# Design review of a minibinder against a Moraxella PilT domain-containing protein

The target was a PilT domain-containing protein from Moraxella.

Target sequence: MRTRWFGSGHSKIVCQKIALQTIIGPYNQIFVSPINLWEMSIKYHKGKWDETKLVIRDFEKLVQVNEFEVMPIKLQHARLAGQFQESHADPFDRMLVAQAMSENLTLISKDSKLTKFNINLLW

Starting binder: ELRERYMKKLGLTEEEYENLKELYEERIELAKKNGKIRKRVISEDIEDIMMFLLILYLEKEEEKQ

In silico complex, binder last:
């Protein structure tokens, strides 16, 4: 993590900046999941920031122009997500973990509890 | 405007925003060359990332006018 970007005194803000810097970084092939869009749509419906609706409506275009790839949900992902023994991860996290495990992706997440899964976690 | 509201939401300075923009441009150039080892990543939370990319997209469209 580059020290020029963050101090340690603002952990919530620093965590968001770290994820953004990591995703934007030059050496990453970025995958997005239908789960990401589904969660965003739920949050927007509950009164999140209004500009999020532009992201939701133009999601596929933003994926295309930014060289992201869609990782579709497979039956394998759904089966694996349903079989996890850990009780603390929500359904969205469980599915993203299952996709990361099955497709050998590194998961970017601030949730240290996800280290209990057999995945590569980056934060 | 939208950029300023986003920067305030995340606590980004102008310098931090420009650094992110430079990283974005580098990533796009490397993706076009297809010659670098790239880590395959997926993120739990993409809201702020996608908003950042929307802002860059809109700014680029504005420059064409």
């Amino acid at each position: 993590m580059r020290t020029r970007w963050f101090g340690s005194g603002h952990s919530k803000i620093v965590c968001q900046k770290i994820a953004l810097q990591t995703i934007i970084g030059p050496y990453n092939q970025i995958f997005v999941s239908p789960i990401n869009l589904w969660e965003m749509s739920i949050k927007y419906h509950k009164g999140k920031w209004d500009e999020t609706k532009l992201v939701i409506r133009d999601f596929e275009k933003l994926v295309q122009v930014n060289e992201f790839e869609v990782m579709p949900i497979k039956l394998q992902h759904a089966r694996l997500a349903g079989q996890f023994q850990e009780s603390h991860a929500d359904p969205f996290d469980r599915m993203l973990v299952a996709q990361a495990m099955s497709e050998n992706l590194t998961l970017i997440s601030k949730d240290s509890k996800l280290t209990k899964f057999n995945i590569n976690l980056l934060w | 405007e939208l950029r300023e509201r986003y920067m305030k939401k995340l606590g980004l300075t102008e310098e931090e925003y420009e650094n992110l923009k430079e990283l974005y441009e580098e990533r796009i150039e490397l993706a076009k060359k297809n010659g670098k080892i790239r880590k395959r990543v997926i993120s739990e939370d993409i809201e702020d990332i996608m908003m950042f990319l929307l802002i860059l997209y809109l700014e680029k469209e504005e420059e064409k006018q």

Nothing was tested at the bench; all structures and effects on binding are a model's predictions.

1. The first round tried E47S, at the start of the binder's third helix, and the design ranked about level with the starting sequence, which remained the baseline. Serine rested against target M40 as the glutamate had, suggesting that this contact needed neither a long side chain nor a negative charge.

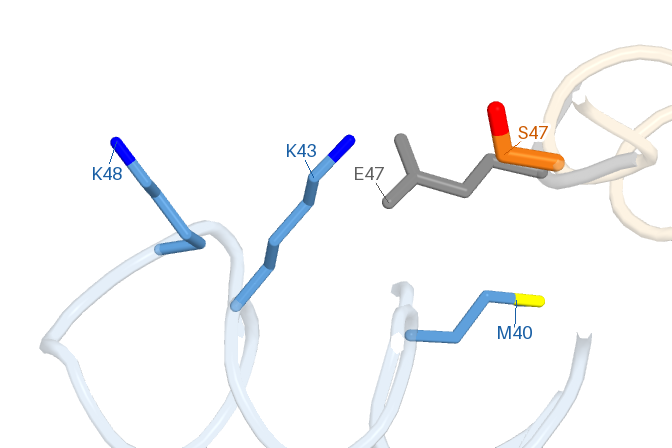
E47S near target M40, K43 and K48, with the old side chain in gray, the new one in orange and target residues in blue. Dashes in these pictures mark polar contacts in a single prediction; some don't hold up in repeat predictions, and the text doesn't count them.

2. I42M, in the binder's strand, left computed binding essentially unchanged. Methionine kept the backbone hydrogen bonds to target T106 and I108 and the packing against L105 and L107, while trading target F31 and L96 for S33 and M71. The flexible side chain apparently found a comparable fit on this largely hydrophobic surface.

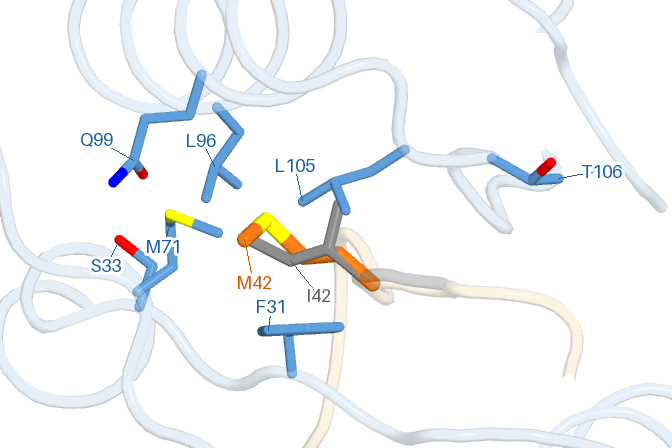
I42M among target F31, S33, M71, L96 and L105.

3. With R40H, also in the strand, the design ranked worse. Arginine had lain against target F31 and L105, donated a hydrogen bond to the backbone of E103 and paired its own backbone with T106. The mutant could not be placed reliably on the target, so its contacts are unknown. Histidine may have been too short to provide both the packing and the hydrogen bond.

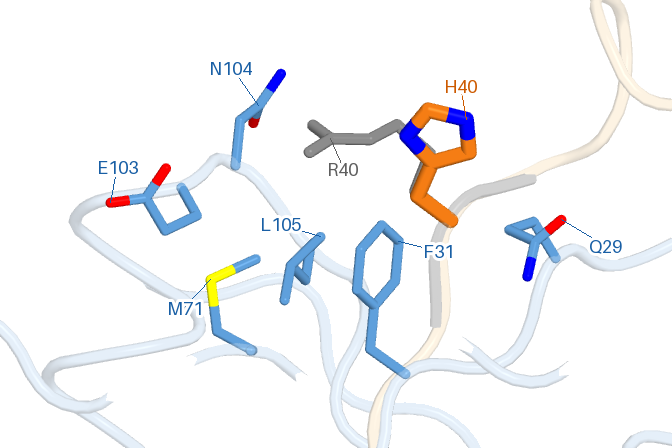
R40H beside target F31, E103, N104 and L105.

4. Y6N, in the first helix, made little difference to the ranking. Tyrosine had packed against target W49, whereas asparagine made no lasting contact with the target. That aromatic contact seemed dispensable on its own.

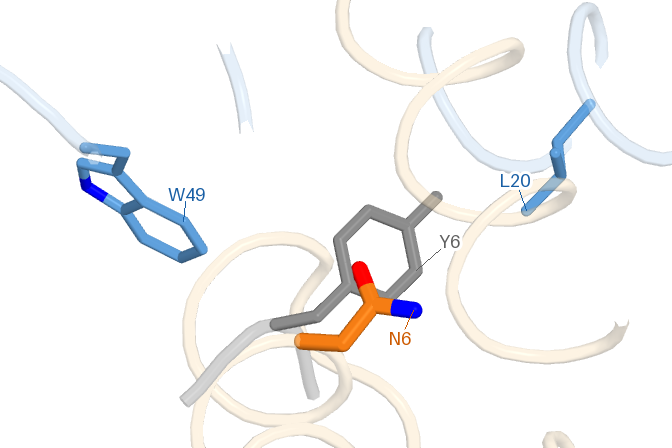
Y6N with target L20 and W49.

5. After M51H in the third helix, computed binding held steady. Histidine stayed against target E51 and V55, lost methionine's contact with W49 and formed a hydrogen bond to T52. The polar gain may have offset the lost packing.

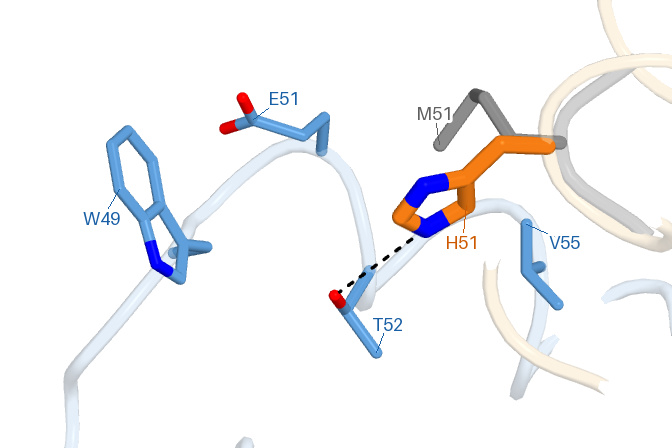
M51H near target W49, E51, T52 and V55.

6. The strand mutation I42V ranked alongside the baseline. Valine, one carbon smaller, no longer reached target L96 but retained F31, L105, L107 and the backbone pairing with the target. Together with I42M, this suggested that the site accepted hydrophobic side chains of several shapes.

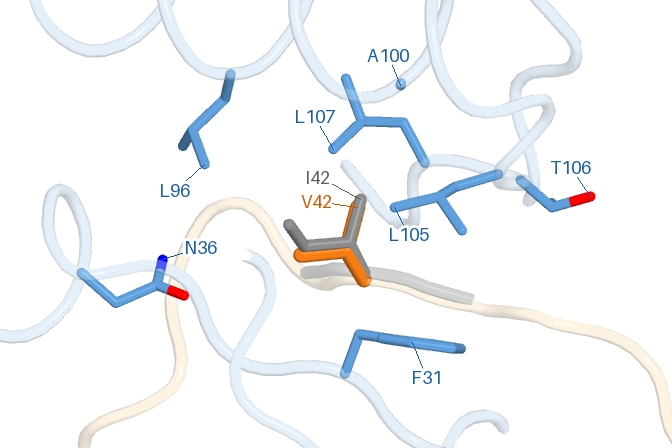
I42V among target F31, L96, L105 and L107.

7. M51F put a phenyl ring on the third helix and did not appreciably move computed binding. Phenylalanine kept methionine's contact with target V55 and exchanged W49 and E51 for Y44 and T52. As with histidine, a different set of neighbors brought no predicted advantage.

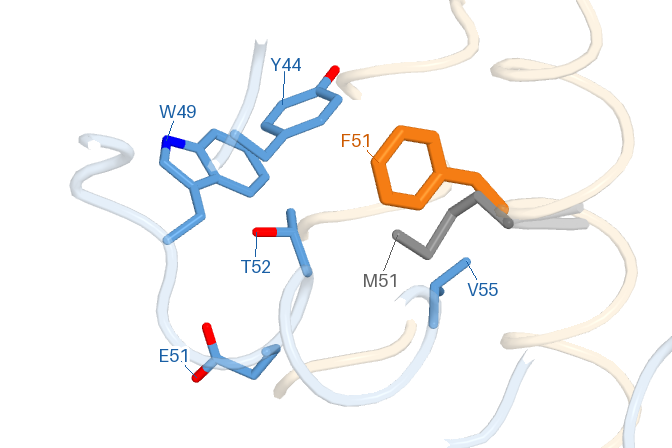
M51F with target Y44, W49, E51, T52 and V55.

8. L2K, near the binder's amino terminus, ranked about the same as the baseline. Leucine had touched target E51, but lysine found no stable partner, despite carrying the opposite charge to that glutamate. Placing complementary charges near each other does not ensure a salt bridge.

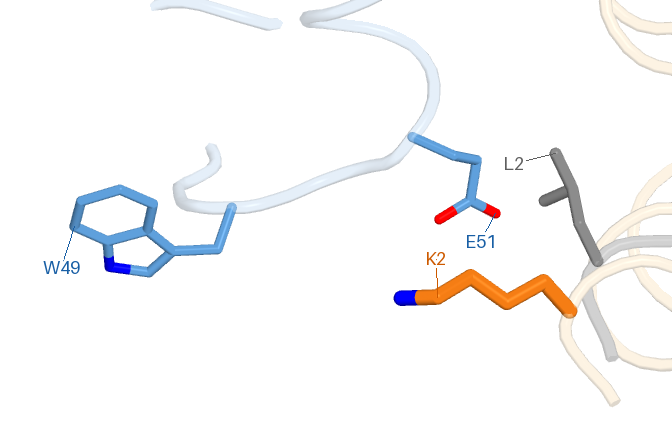
L2K near target W49 and E51.

9. With D48F in the third helix, computed binding stayed where it was. Aspartate had only grazed target Q16 and L20, while phenylalanine settled against Q16. Binder L10 lost its own contact with that glutamine, so the ring may have replaced packing more than it added any.

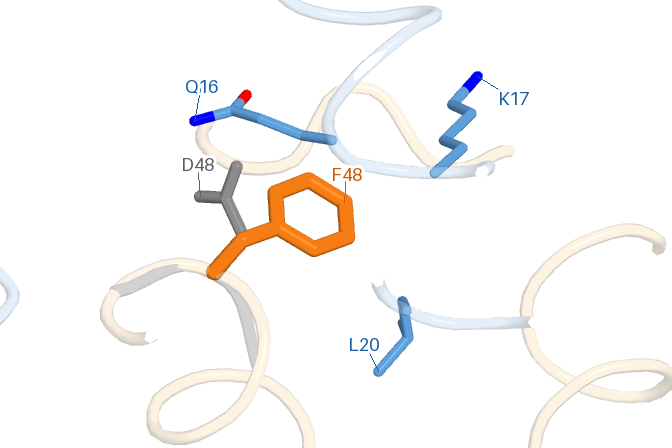
D48F beside target Q16, K17 and L20.

10. R5T, in the first helix, had no clear effect on the ranking. Arginine had formed a salt bridge with target E51 and leaned on W49, and threonine kept neither interaction. Binder Y6 picked up a contact with target E51, but whether that compensated was unclear.

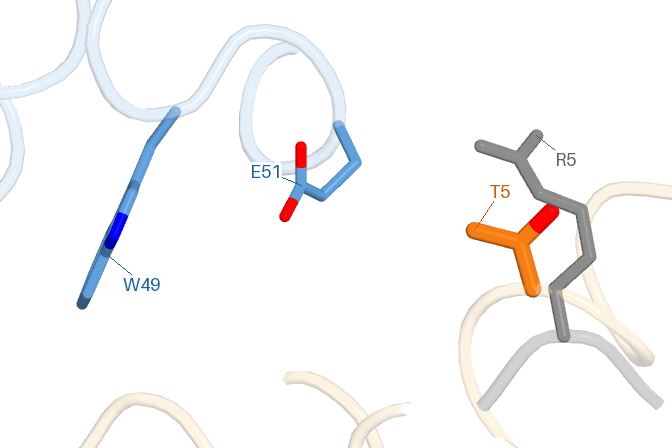
R5T with target W49 and E51.

11. Y57F removed a hydroxyl from the third helix, and the design ranked much as before. Tyrosine's hydrogen bond to target K61 disappeared, as did the ring's packing on K61 and L62. These contacts appeared to contribute little to predicted binding, and the starting sequence was still the baseline.

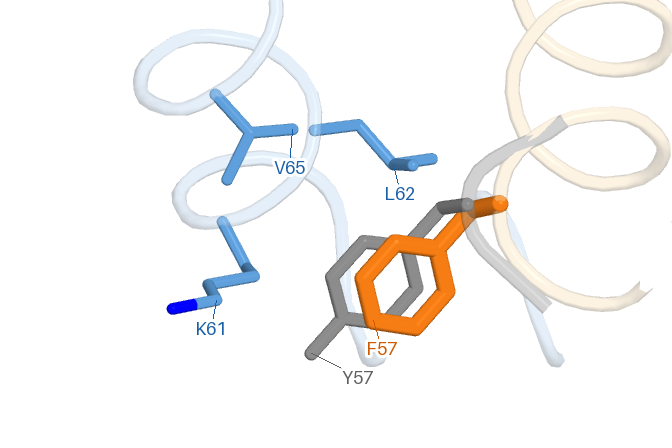
Y57F near target K61, L62 and V65.

12. K39R, in the strand, ranked better and became the baseline. Arginine preserved lysine's backbone hydrogen bonds to target Y27 and Q29 and its packing on T106, and added a hydrogen bond to target N28. Since the charge was unchanged, the gain plausibly came from the reach and hydrogen-bonding capacity of the guanidinium group.

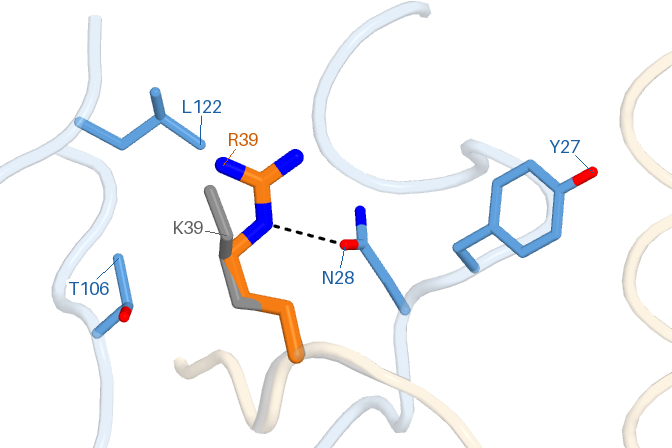
K39R among target Y27, N28, T106 and L122.

13. When K36G was made in the loop before the strand, computed binding went up, and the mutation was carried forward with K39R. Lysine had touched target Y27 in the starting design but had no steady contact in this baseline, and neither did glycine, so direct contacts did not explain the gain. Glycine allows backbone angles that other residues disfavor and may have eased the turn into the strand. Elsewhere, binder R27 gained a hydrogen bond to the backbone of target E67.

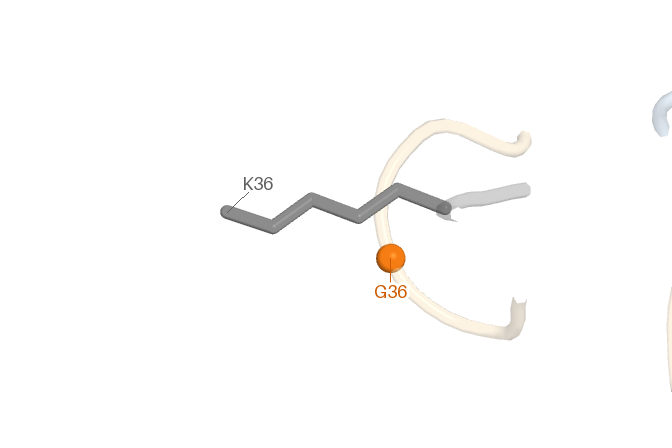
K36G, with no target residue near enough to be drawn.

14. Y24R, in the second helix, ranked better and joined K39R and K36G in the baseline. Tyrosine, hydrogen-bonded to target N66 at the start, had by this round only been packing against it. Arginine made a hydrogen bond to N66 and lay against target I24, while binder R27 gained a hydrogen bond to the backbone of target N28. An aliphatic stem with a polar tip probably suited this spot, where a hydrophobic side chain and an amide were both within reach.

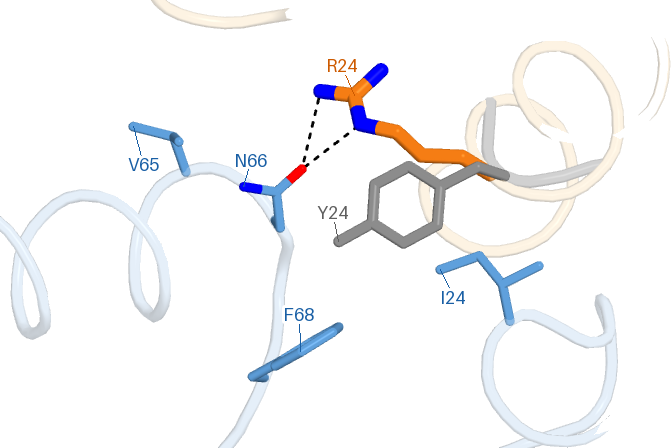
Y24R beside target I24, V65, N66 and F68.

15. With E44Y, in the loop after the strand, computed binding went down sharply, and the mutation was dropped. Glutamate had packed against and hydrogen-bonded to target S109, although it sat close to the like charges of target D93 and D111. Tyrosine removed that charge conflict, kept the backbone pairing with target I108, hydrogen-bonded to E39 and D93, and packed on D93 and L96. However, it gave up target S109, while binder L23 and R24 lost target I24 and binder Y6 lost target W49. The S109 bond may have mattered, or the bulky ring may have shifted the binder as a whole.

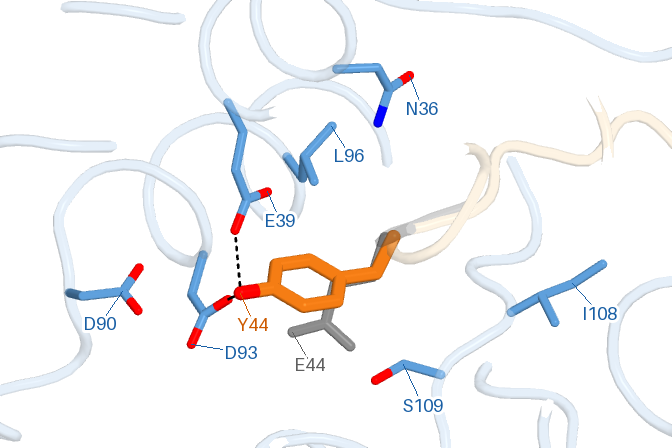
E44Y among target E39, D93, L96, I108 and S109.

16. The charge reversal E47K, in the third helix, ranked worse and was not kept. In this baseline, glutamate lay against target K48 and W49. Lysine left K48, packed on W49 and T52, and formed a salt bridge with target E51, while binder R5 lost its bridge to that residue and binder L2 and Y6 lost their packing. Because serine had been tolerated here on the starting design, the added positive charge seemed a likelier cause than the missing acid, perhaps through repulsion from target K48 or competition for target E51.

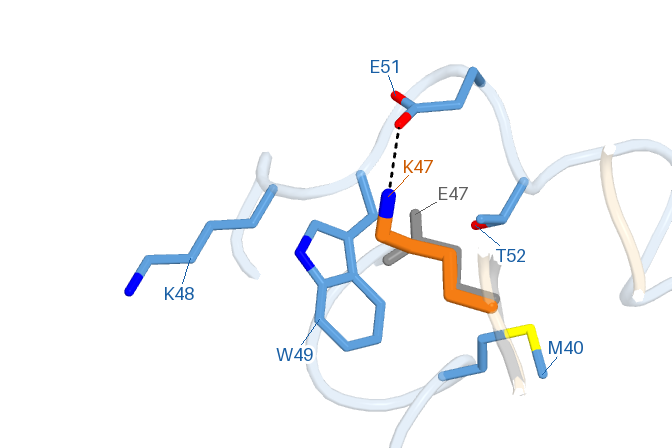
E47K near target K48, W49, E51 and T52.

17. After R5L in the first helix, computed binding went down, leaving the baseline as it was. Leucine only brushed target E51, where arginine had made a salt bridge. Yet R5T had removed that bridge without penalty on the starting design, so its loss was not a sufficient explanation. The bridge may have counted for more in this baseline, or leucine may have suited the polar surroundings less well than threonine. Binder R27 also lost its hydrogen bond to the backbone of target E67, and binder R40 its contact with target Q29.

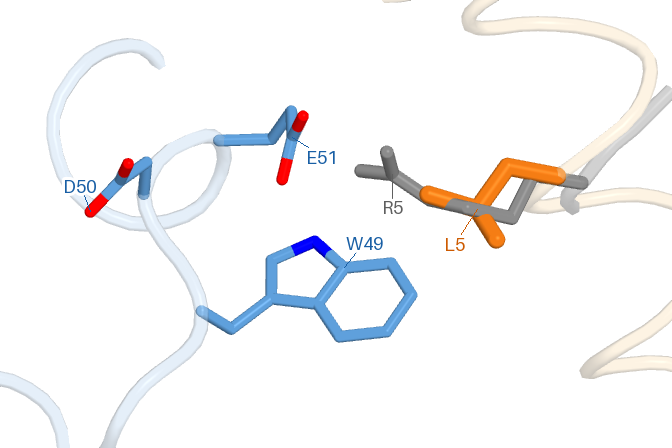
R5L with target W49, D50 and E51.

The best design came from round 14 and carried K36G, K39R and Y24R. It ranked far better than the start, and its interface was predicted with confidence.

Final binder: ELRERYMKKLGLTEEEYENLKELREERIELAKKNGGIRRRVISEDIEDIMMFLLILYLEKEEEKQ

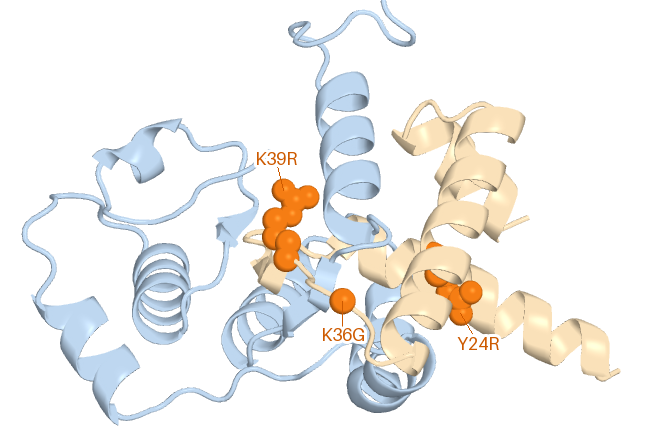
The whole final complex, with the target in pale blue, the binder in pale orange and the side chains that differ from the start as orange spheres.

The predictions favored a binder built around a strand whose backbone paired with target Y27, Q29 and F31 on one side and T106 and I108 on the other. Arginine was preferred to lysine at binder position 39, where it reached target N28, and to histidine at 40, where it combined packing with hydrogen bonds to the target backbone. Position 42 accepted isoleucine, valine or methionine. Around the strand, the predictions favored glycine at 36 and glutamate over tyrosine at 44, along with arginine at 24 to span target I24 and N66. Binder R27 and the hydrophobic V41, I46, I49, M50, L53 and L54 also carried much of the modelled interface, although no round tested them.

The changes to avoid were tyrosine at binder position 44 above all, then histidine at 40, lysine at 47 and leucine at 5. Positions 2, 6, 48, 51 and 57 tolerated the mutations tried without improving computed binding, but they were varied only on the starting design. That tolerance may not carry over, particularly at binder D48, which in the final model formed a salt bridge with target K48 and a hydrogen bond to target W49.